The binder covered an exposed strand of the target, a DUF6876 domain-containing protein from Aetokthonos hydrillicola, along with neighboring loops and helices rich in aromatic residues. All structures here were modeled, so every effect on binding is a prediction rather than a measurement.

Target sequence: MSGAQEKKLKGMKMKLSDKASNLLLELRNFTGSETLFYIPPFKTFNYTEGVRYLAQEAGAYWLIQLIAGFQKDKRLKAKWEILLDFQLWKLTVNEDKTAVLCCEDGNYNVILSHKIEYTNFPLSEIELFCENQVLLLPTEH

Starting binder sequence: ERRVQYDKEDFLAFLFFLYFFLRFFSGGVNEEEIDEPARAAPGVSFKTLLKFVLYVFLYDFFDFIRERR

Predicted starting complex, target first:
């Protein structure tokens, strides 16, 4: 392994670590939201300024859209009285770039678990709350 | 504070997902492009996104039409 190849590999690791660390720091600044966002296909599903920032910086509008779609899933509808009030969404990204998106209620019960074959999402994990059809960061709660 | 605002960037990303879907069915996308992150790629495997976008689009499309005005 040449020194140039080793240096390039180290540079790549540092860049990814800095991006993830900076994103995590910036997310802490979102403690509330005056504006909620939507798109026409999911008009009754909103997200906060902090969730929008996450989607912009992580290239993860697909995550918002996927969660919005899951609001119509039969597994969520089966416990809708509880889940309309509160849902915990967890995305966990493995080293091989596979991931799992999981929805739990507030009592640690798994409502659904969806395998993602590939994502370049930059964080190893992220948690989001969904309350009354509003997706938000835990720090915005 | 209860402003609800249309997110143009998010909707453009949604439309790009539909565009990749249409390319896939038109035969303009080979199997290697299925996993490749294009400039407008969603950052997640195309098969996964396509499955849920289609499912959700069908349900929300009917609601979207009814609530258009």
């Amino acid at each position: 392994m040449s020194g140039a190849q080793e240096k390039k590999l180290k540079g790549m690791k540092m860049k990814l670590s800095d991006k993830a660390s900076n994103l995590l720091l910036e997310l802490r600044n979102f403690t509330g939201s005056e504006t909620l966002f939507y798109i026409p296909p999911f008009k009754t599903f909103n997200y906060t300024e902090g969730v929008r920032y996450l989607a912009q910086e992580a290239g993860a509008y697909w995550l918002i859209q996927l969660i919005a779609g899951f609001q119509k899933d039969k597994r969520l509808k089966a416990k809708w009285e509880i889940l309309l009030d509160f849902q915990l969404w967890k995305l966990t990204v493995n080293e091989d770039k596979t991931a799992v998106l999981c929805c739990e209620d507030g009592n640690y019960n798994v409502i659904l678990s969806h395998k993602i074959e590939y994502t370049n999402f930059p964080l190893s994990e992220i948690e989001l709350f969904c309350e009354n059809q509003v997706l938000l960061l835990p720090t915005e709660h | 504070e209860r402003r609800v605002q249309y997110d143009k960037e998010d909707f453009l990303a949604f439309l790009f997902f539909l565009y990749f879907f249409l390319r896939f069915f038109s035969g303009g996308v080979n199997e290697e492009e299925i996993d490749e992150p294009a400039r407008a790629a969603p950052g997640v495997s195309f098969k996964t996104l396509l499955k849920f976008v289609l499912y959700v689009f069908l349900y929300d499309f009917f609601d979207f039409i009814r609530e258009r005005r």

The 69-residue minibinder paired its own strand with target L36 and Y38, laid its first helix across I39, P41 and Y61, and reached Y118 with a loop. Each trial edited the parent sequence, the best binder so far.

## Trial 1: F11Y and V44P

Binder F11 rested on target I39, P40 and P41, and V44 on target W62. The edits were predicted to weaken binding greatly, and no reliable pose emerged. A buried hydroxyl or a proline-constrained loop could have been responsible.

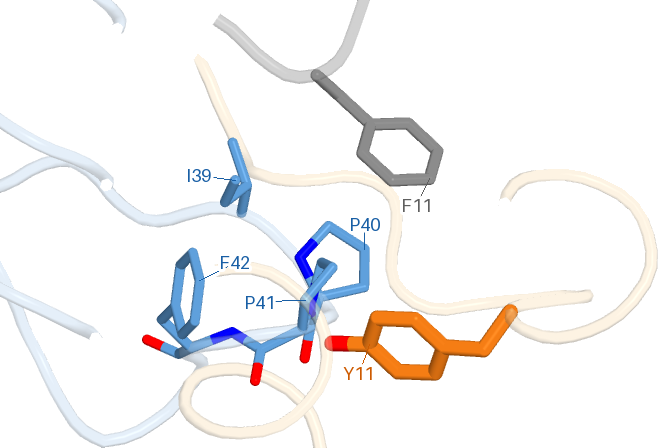
F11Y overlaid on the parent's pose near target I39, P40, P41 and F42, with the old side chain gray, the new one orange and target residues blue. Each close-up shows one of several predicted models, with close polar atoms joined by dashes; the description keeps to bonds found in a majority of the models.

## Trial 2: V44T and D60E

Binder V44 leaned on target W62, while D60 grazed target P41. This variant was inferior by the score and could not be placed confidently. Threonine's hydroxyl may have suited the tryptophan less than valine's methyl.

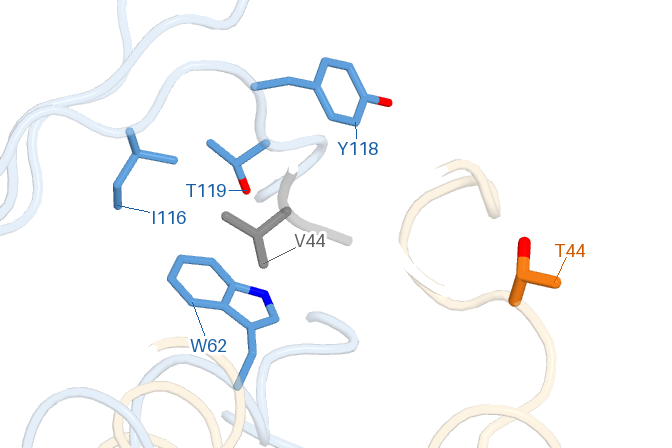
V44T overlaid on the parent's pose near target W62, I116, Y118 and T119.

## Trial 3: F14L and D63T

Binder F14 touched target I39, P41 and Q65; D63 had no lasting partner. The result was a predicted loss, with an uncertain pose. Leucine perhaps filled the space less well than a flat ring.

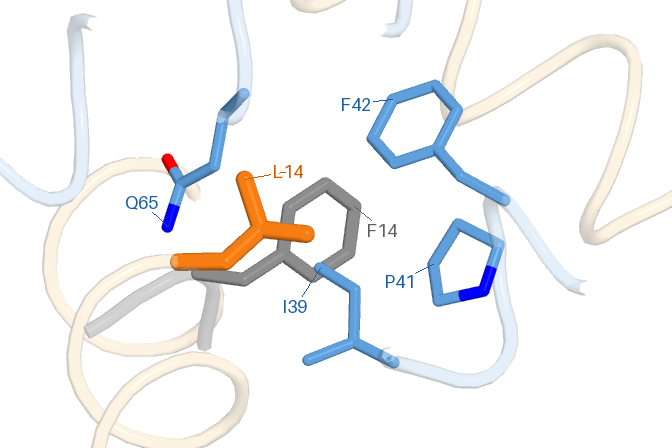
F14L near target I39, P41, F42 and Q65.

## Trial 4: N30S and P42L

Binder N30 made no stable target contact, and P42 hydrogen-bonded through its backbone to target W62. The pair was predicted to boost binding greatly and was carried forward. S30 remained uninvolved and L42 only brushed target G59 and W62, but binder D7 gained target Y61 and binder R39 gained target Y118. Removing proline may have let the binder settle, though neither edit was tested alone.

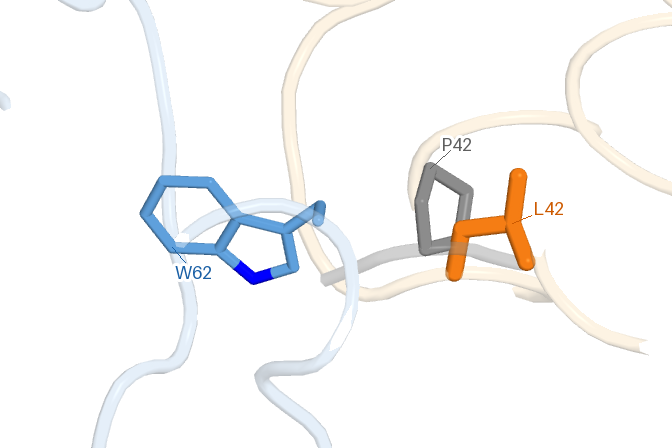
P42L beside target W62.

## Trial 5: F14H and R39V

Binder F14 lay against target I39 and P41, and R39 against target Y118. A large predicted loss followed. V39 kept Y118 and added target N120, while H14 traded its packing for a hydrogen bond to the target P40 backbone. Binder D10 also lost target Y47. Position 14 probably needed a large nonpolar ring.

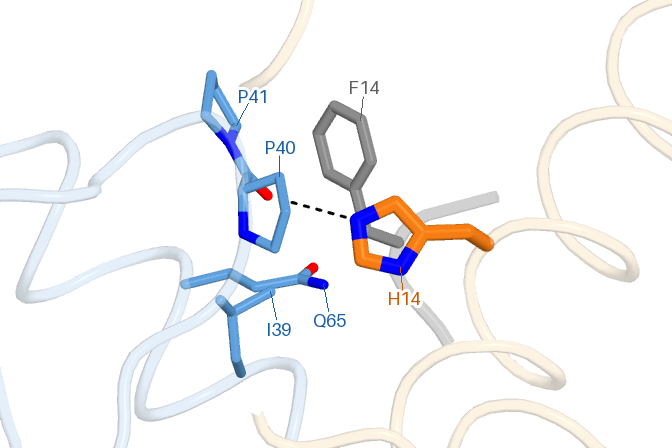
F14H near target I39, P40, P41 and Q65.

## Trial 6: D7S and D10E

Binder D7 formed a salt bridge with target R52 and hydrogen bonds with Y38, Y47 and Y61; binder D10 bonded to target Y47 and Q65. Replacing both was expected to hurt badly. S7 kept only a hydrogen bond to R52, and E10 took over the salt bridge but abandoned Q65. The network seemed to depend on exact side-chain reach.

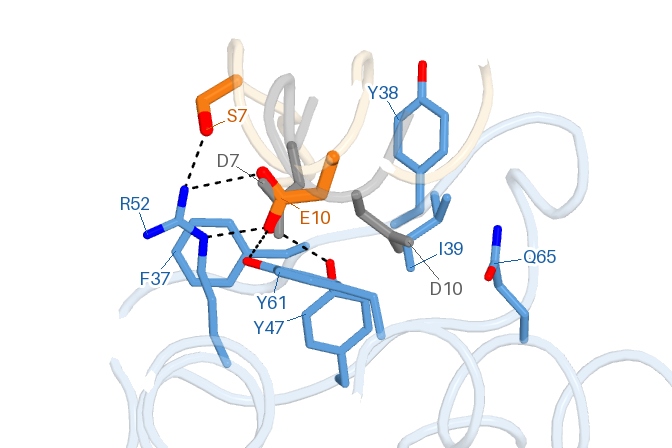
D7S and D10E among target F37, Y38, I39, Y47, R52, Y61 and Q65.

## Trial 7: R39F and S45Y

Binder R39 touched target Y118, and S45 sat against target E117 and Y118, bonding to the latter's backbone. The variant was far inferior by the score and lacked a trustworthy pose. Tyrosine may have been too bulky for serine's close approach.

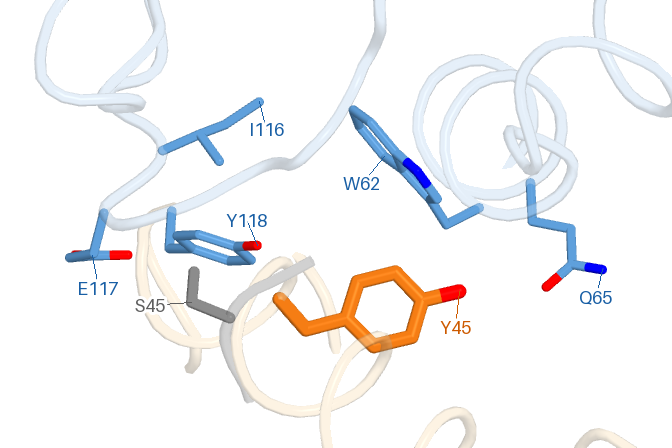
S45Y overlaid on the parent's pose near target W62, Q65, I116, E117 and Y118.

## Trial 8: D10Y and R39Y

Binder D10 linked target Y47 and Q65, while R39 rested on target Y118. The edits were predicted to diminish binding sharply. Y39 added bonds to the target backbone at T119 and N120, but Y10 lost Y47, and binder E9 lost target Q56 and Y61. Disruption around position 10 probably outweighed the additions.

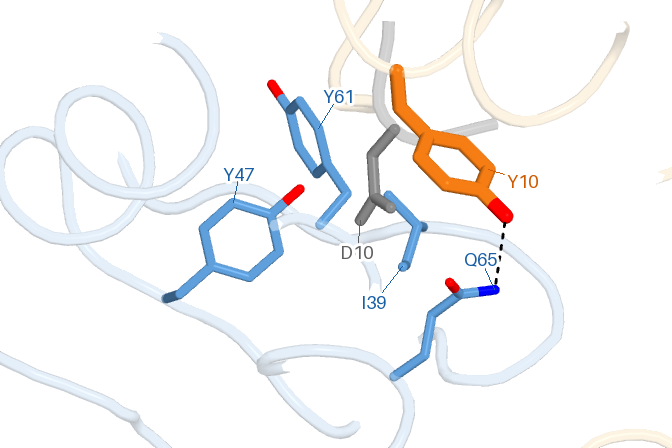
D10Y near target I39, Y47, Y61 and Q65.

## Trial 9: Y6M and G43A

Binder Y6 covered target Y38 and P40, and the G43 backbone bonded to target T119 and N120. The predicted loss was large, leaving no dependable pose. Either the missing ring or a loop deprived of glycine's flexibility could explain it.

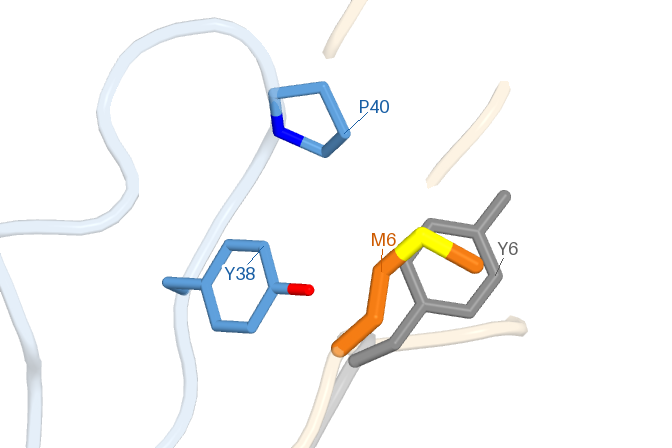
Y6M near target Y38 and P40.

## Trial 10: D7Y and F52Y

Binder D7 bonded to target Y38, Y47, R52 and Y61, while F52 contacted target F42 and Q65. These edits were expected to hurt considerably. Y52 shifted to target Q65 and L66, and Y7 merely lay against target F37 and R52. Losing the aspartate's bonds was the likelier cause, even though binder D10 picked up R52.

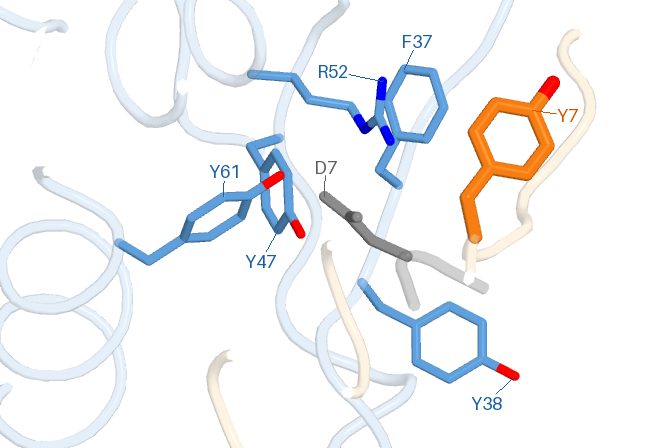
D7Y near target F37, Y38, Y47, R52 and Y61.

## Trial 11: R3Q and L42F

Binder R3 paired with the target backbone at E34 and L36 and bonded to T35; L42 skimmed target G59 and W62. Predicted binding was essentially unchanged, and the parent sequence stayed. Q3 lost T35 but preserved the pairing, and binder F42 remained peripheral, suggesting that neither side chain contributed much.

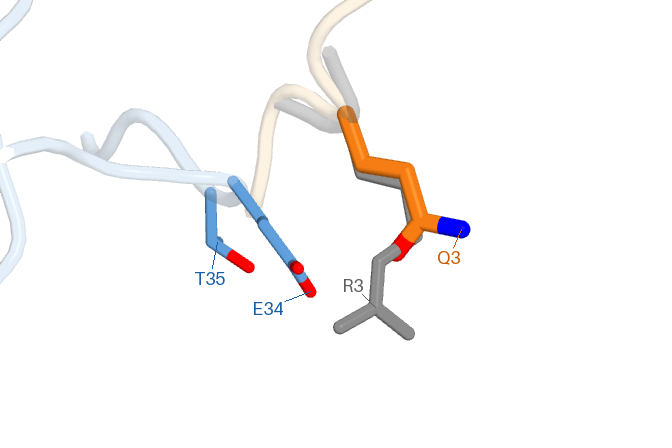
R3Q beside target E34 and T35.

## Trial 12: D7E and S45A

Binder D7 held target Y47, R52 and Y61, and S45 bonded to the target Y118 backbone. The pair was predicted to weaken binding severely, with no convincing pose. Glutamate may have overreached despite keeping the charge, and alanine lacked serine's hydroxyl.

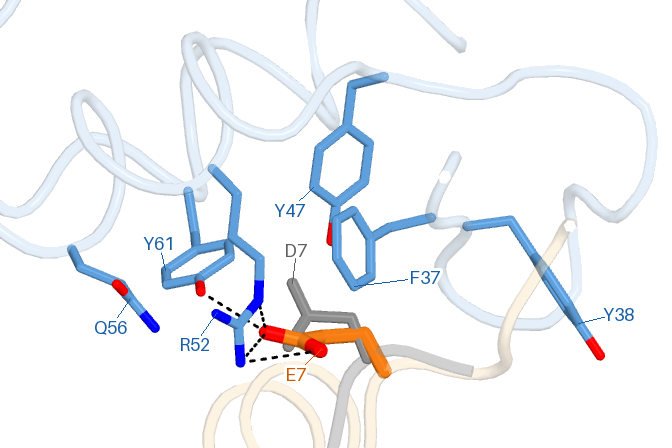
D7E near target F37, Y38, Y47, R52, Q56 and Y61.

## Trial 13: F17H and D63E

Binder F17 pressed on target W62 and Q65, whereas D63 had no consistent target contact. This variant was superior by the score and became the parent sequence. H17 kept W62 and hydrogen-bonded to Q65, while E63 stayed free. Binder K51, F52 and V56 gained target L66, W62 and P41 respectively, so a smaller residue 17 may have let the third helix settle.

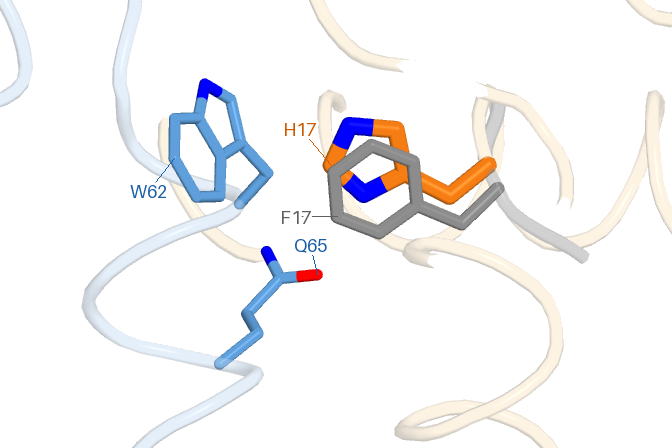
F17H beside target W62 and Q65.

## Trial 14: E9F and A13L

Binder E9 formed a salt bridge with target R52 and a hydrogen bond with Q56; E9 and A13 both touched target Y61. The outcome was a large predicted loss. F9 and L13 reached the same neighbors without polar bonds, and binder D10 and F11 lost contacts. Extra bulk probably displaced the first helix.

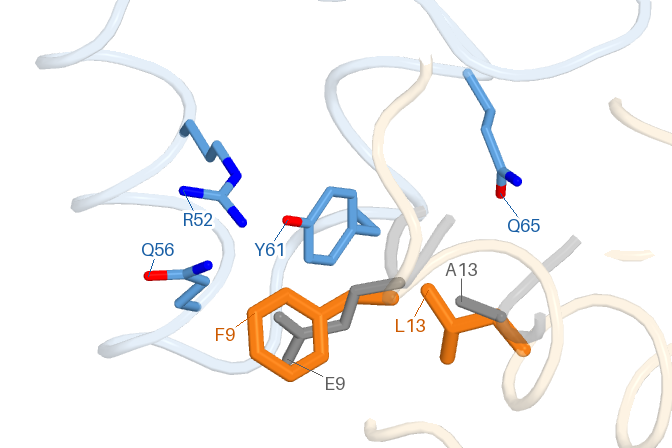
E9F and A13L near target R52, Q56, Y61 and Q65.

## Trial 15: Q5E and H17A

Binder Q5 lay on target T35 and F37 and paired with L36 and Y38, while H17 touched target W62 and Q65. The edits were predicted to strengthen binding and were kept. E5 preserved its contacts, A17 had none that persisted, and binder E9 gained a bond to target Y61. The contacts did not clearly explain the gain, but H17's bond appeared dispensable.

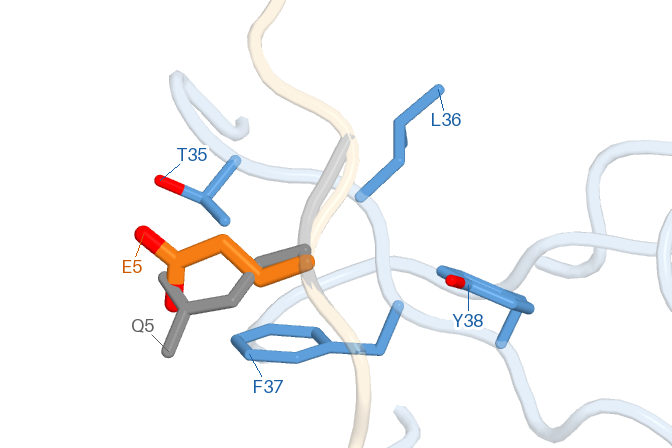
Q5E near target T35, L36, F37 and Y38.

## Trial 16: Y6F and D60E

Binder Y6 rested on target Y38 and P40, and D60 brushed target K72. The variant was level by the score and was not adopted. F6 retained both partners and added target I39, while E60 had none. The ring seemed to matter more than its hydroxyl, and tolerance of D60E cast suspicion on V44T in trial 2.

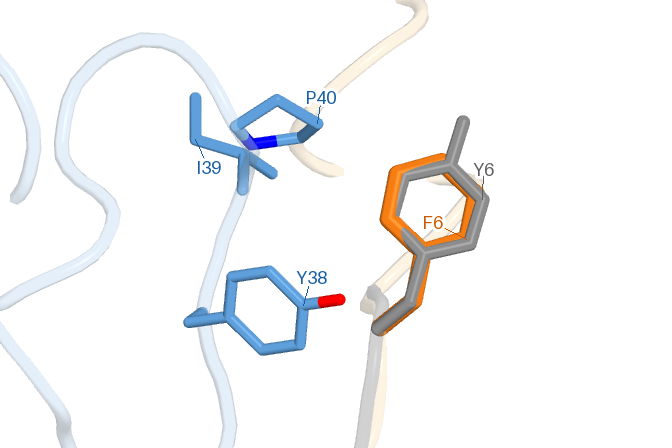
Y6F near target Y38, I39 and P40.

## Trial 17: D10W and F52I

Binder D10 bonded to target Y47 and Q65, and F52 touched target W62, Q65 and L66. The pair was expected to hurt. I52 kept those neighbors, but W10 lost the side-chain hydrogen bonds, and binder D7 lost its backbone bond to target Y38. Tryptophan probably crowded this polar site.

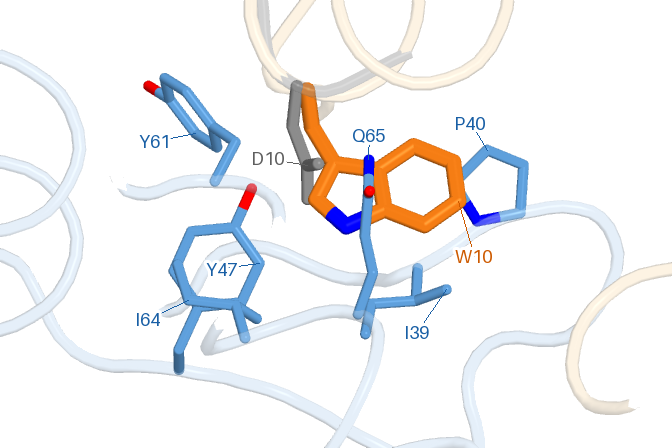
D10W near target I39, P40, Y47, Y61, I64 and Q65.

## What the predictions favored

The best design came from trial 15 and carried Q5E, F17A, N30S, P42L and D63E. It was far superior to the start by the score, with a confidently modeled interface.

Final binder sequence: ERRVEYDKEDFLAFLFALYFFLRFFSGGVSEEEIDEPARAALGVSFKTLLKFVLYVFLYDFFEFIRERR

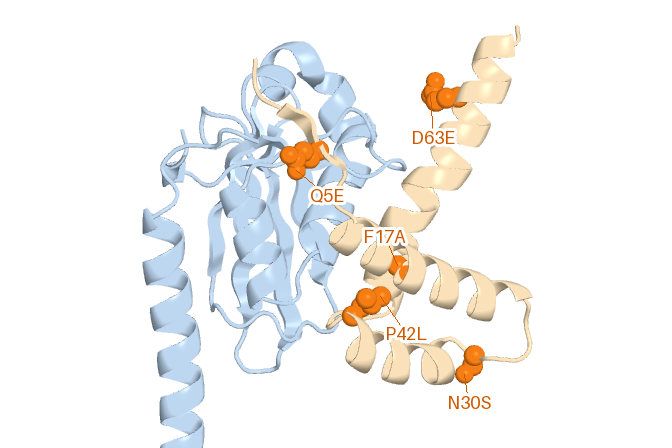
The final complex, with the target pale blue, the binder pale orange and changed side chains as orange spheres.

Because edits came in pairs, preferences at single positions remained inferences. The predictions favored a binder strand at positions 3 to 7 paired with target E34, L36 and Y38, followed by short acidic D7 and D10 and polar E9 facing target Y47, R52, Q56, Y61 and Q65. Aromatic rings without added polar groups suited binder positions 6, 11 and 14 over target Y38 to P41.

In the binder's loop, they favored flexible G43, nonpolar V44 against target W62, and small, hydroxyl-bearing S45 beside target Y118. Binder F52 and V56 supplied further nonpolar packing, while position 17 could be small and position 42 accepted leucine or phenylalanine. The changes to avoid were replacing either aspartate at 7 or 10, adding bulk at 9 and 13, and enlarging or stiffening the loop at 43 to 45.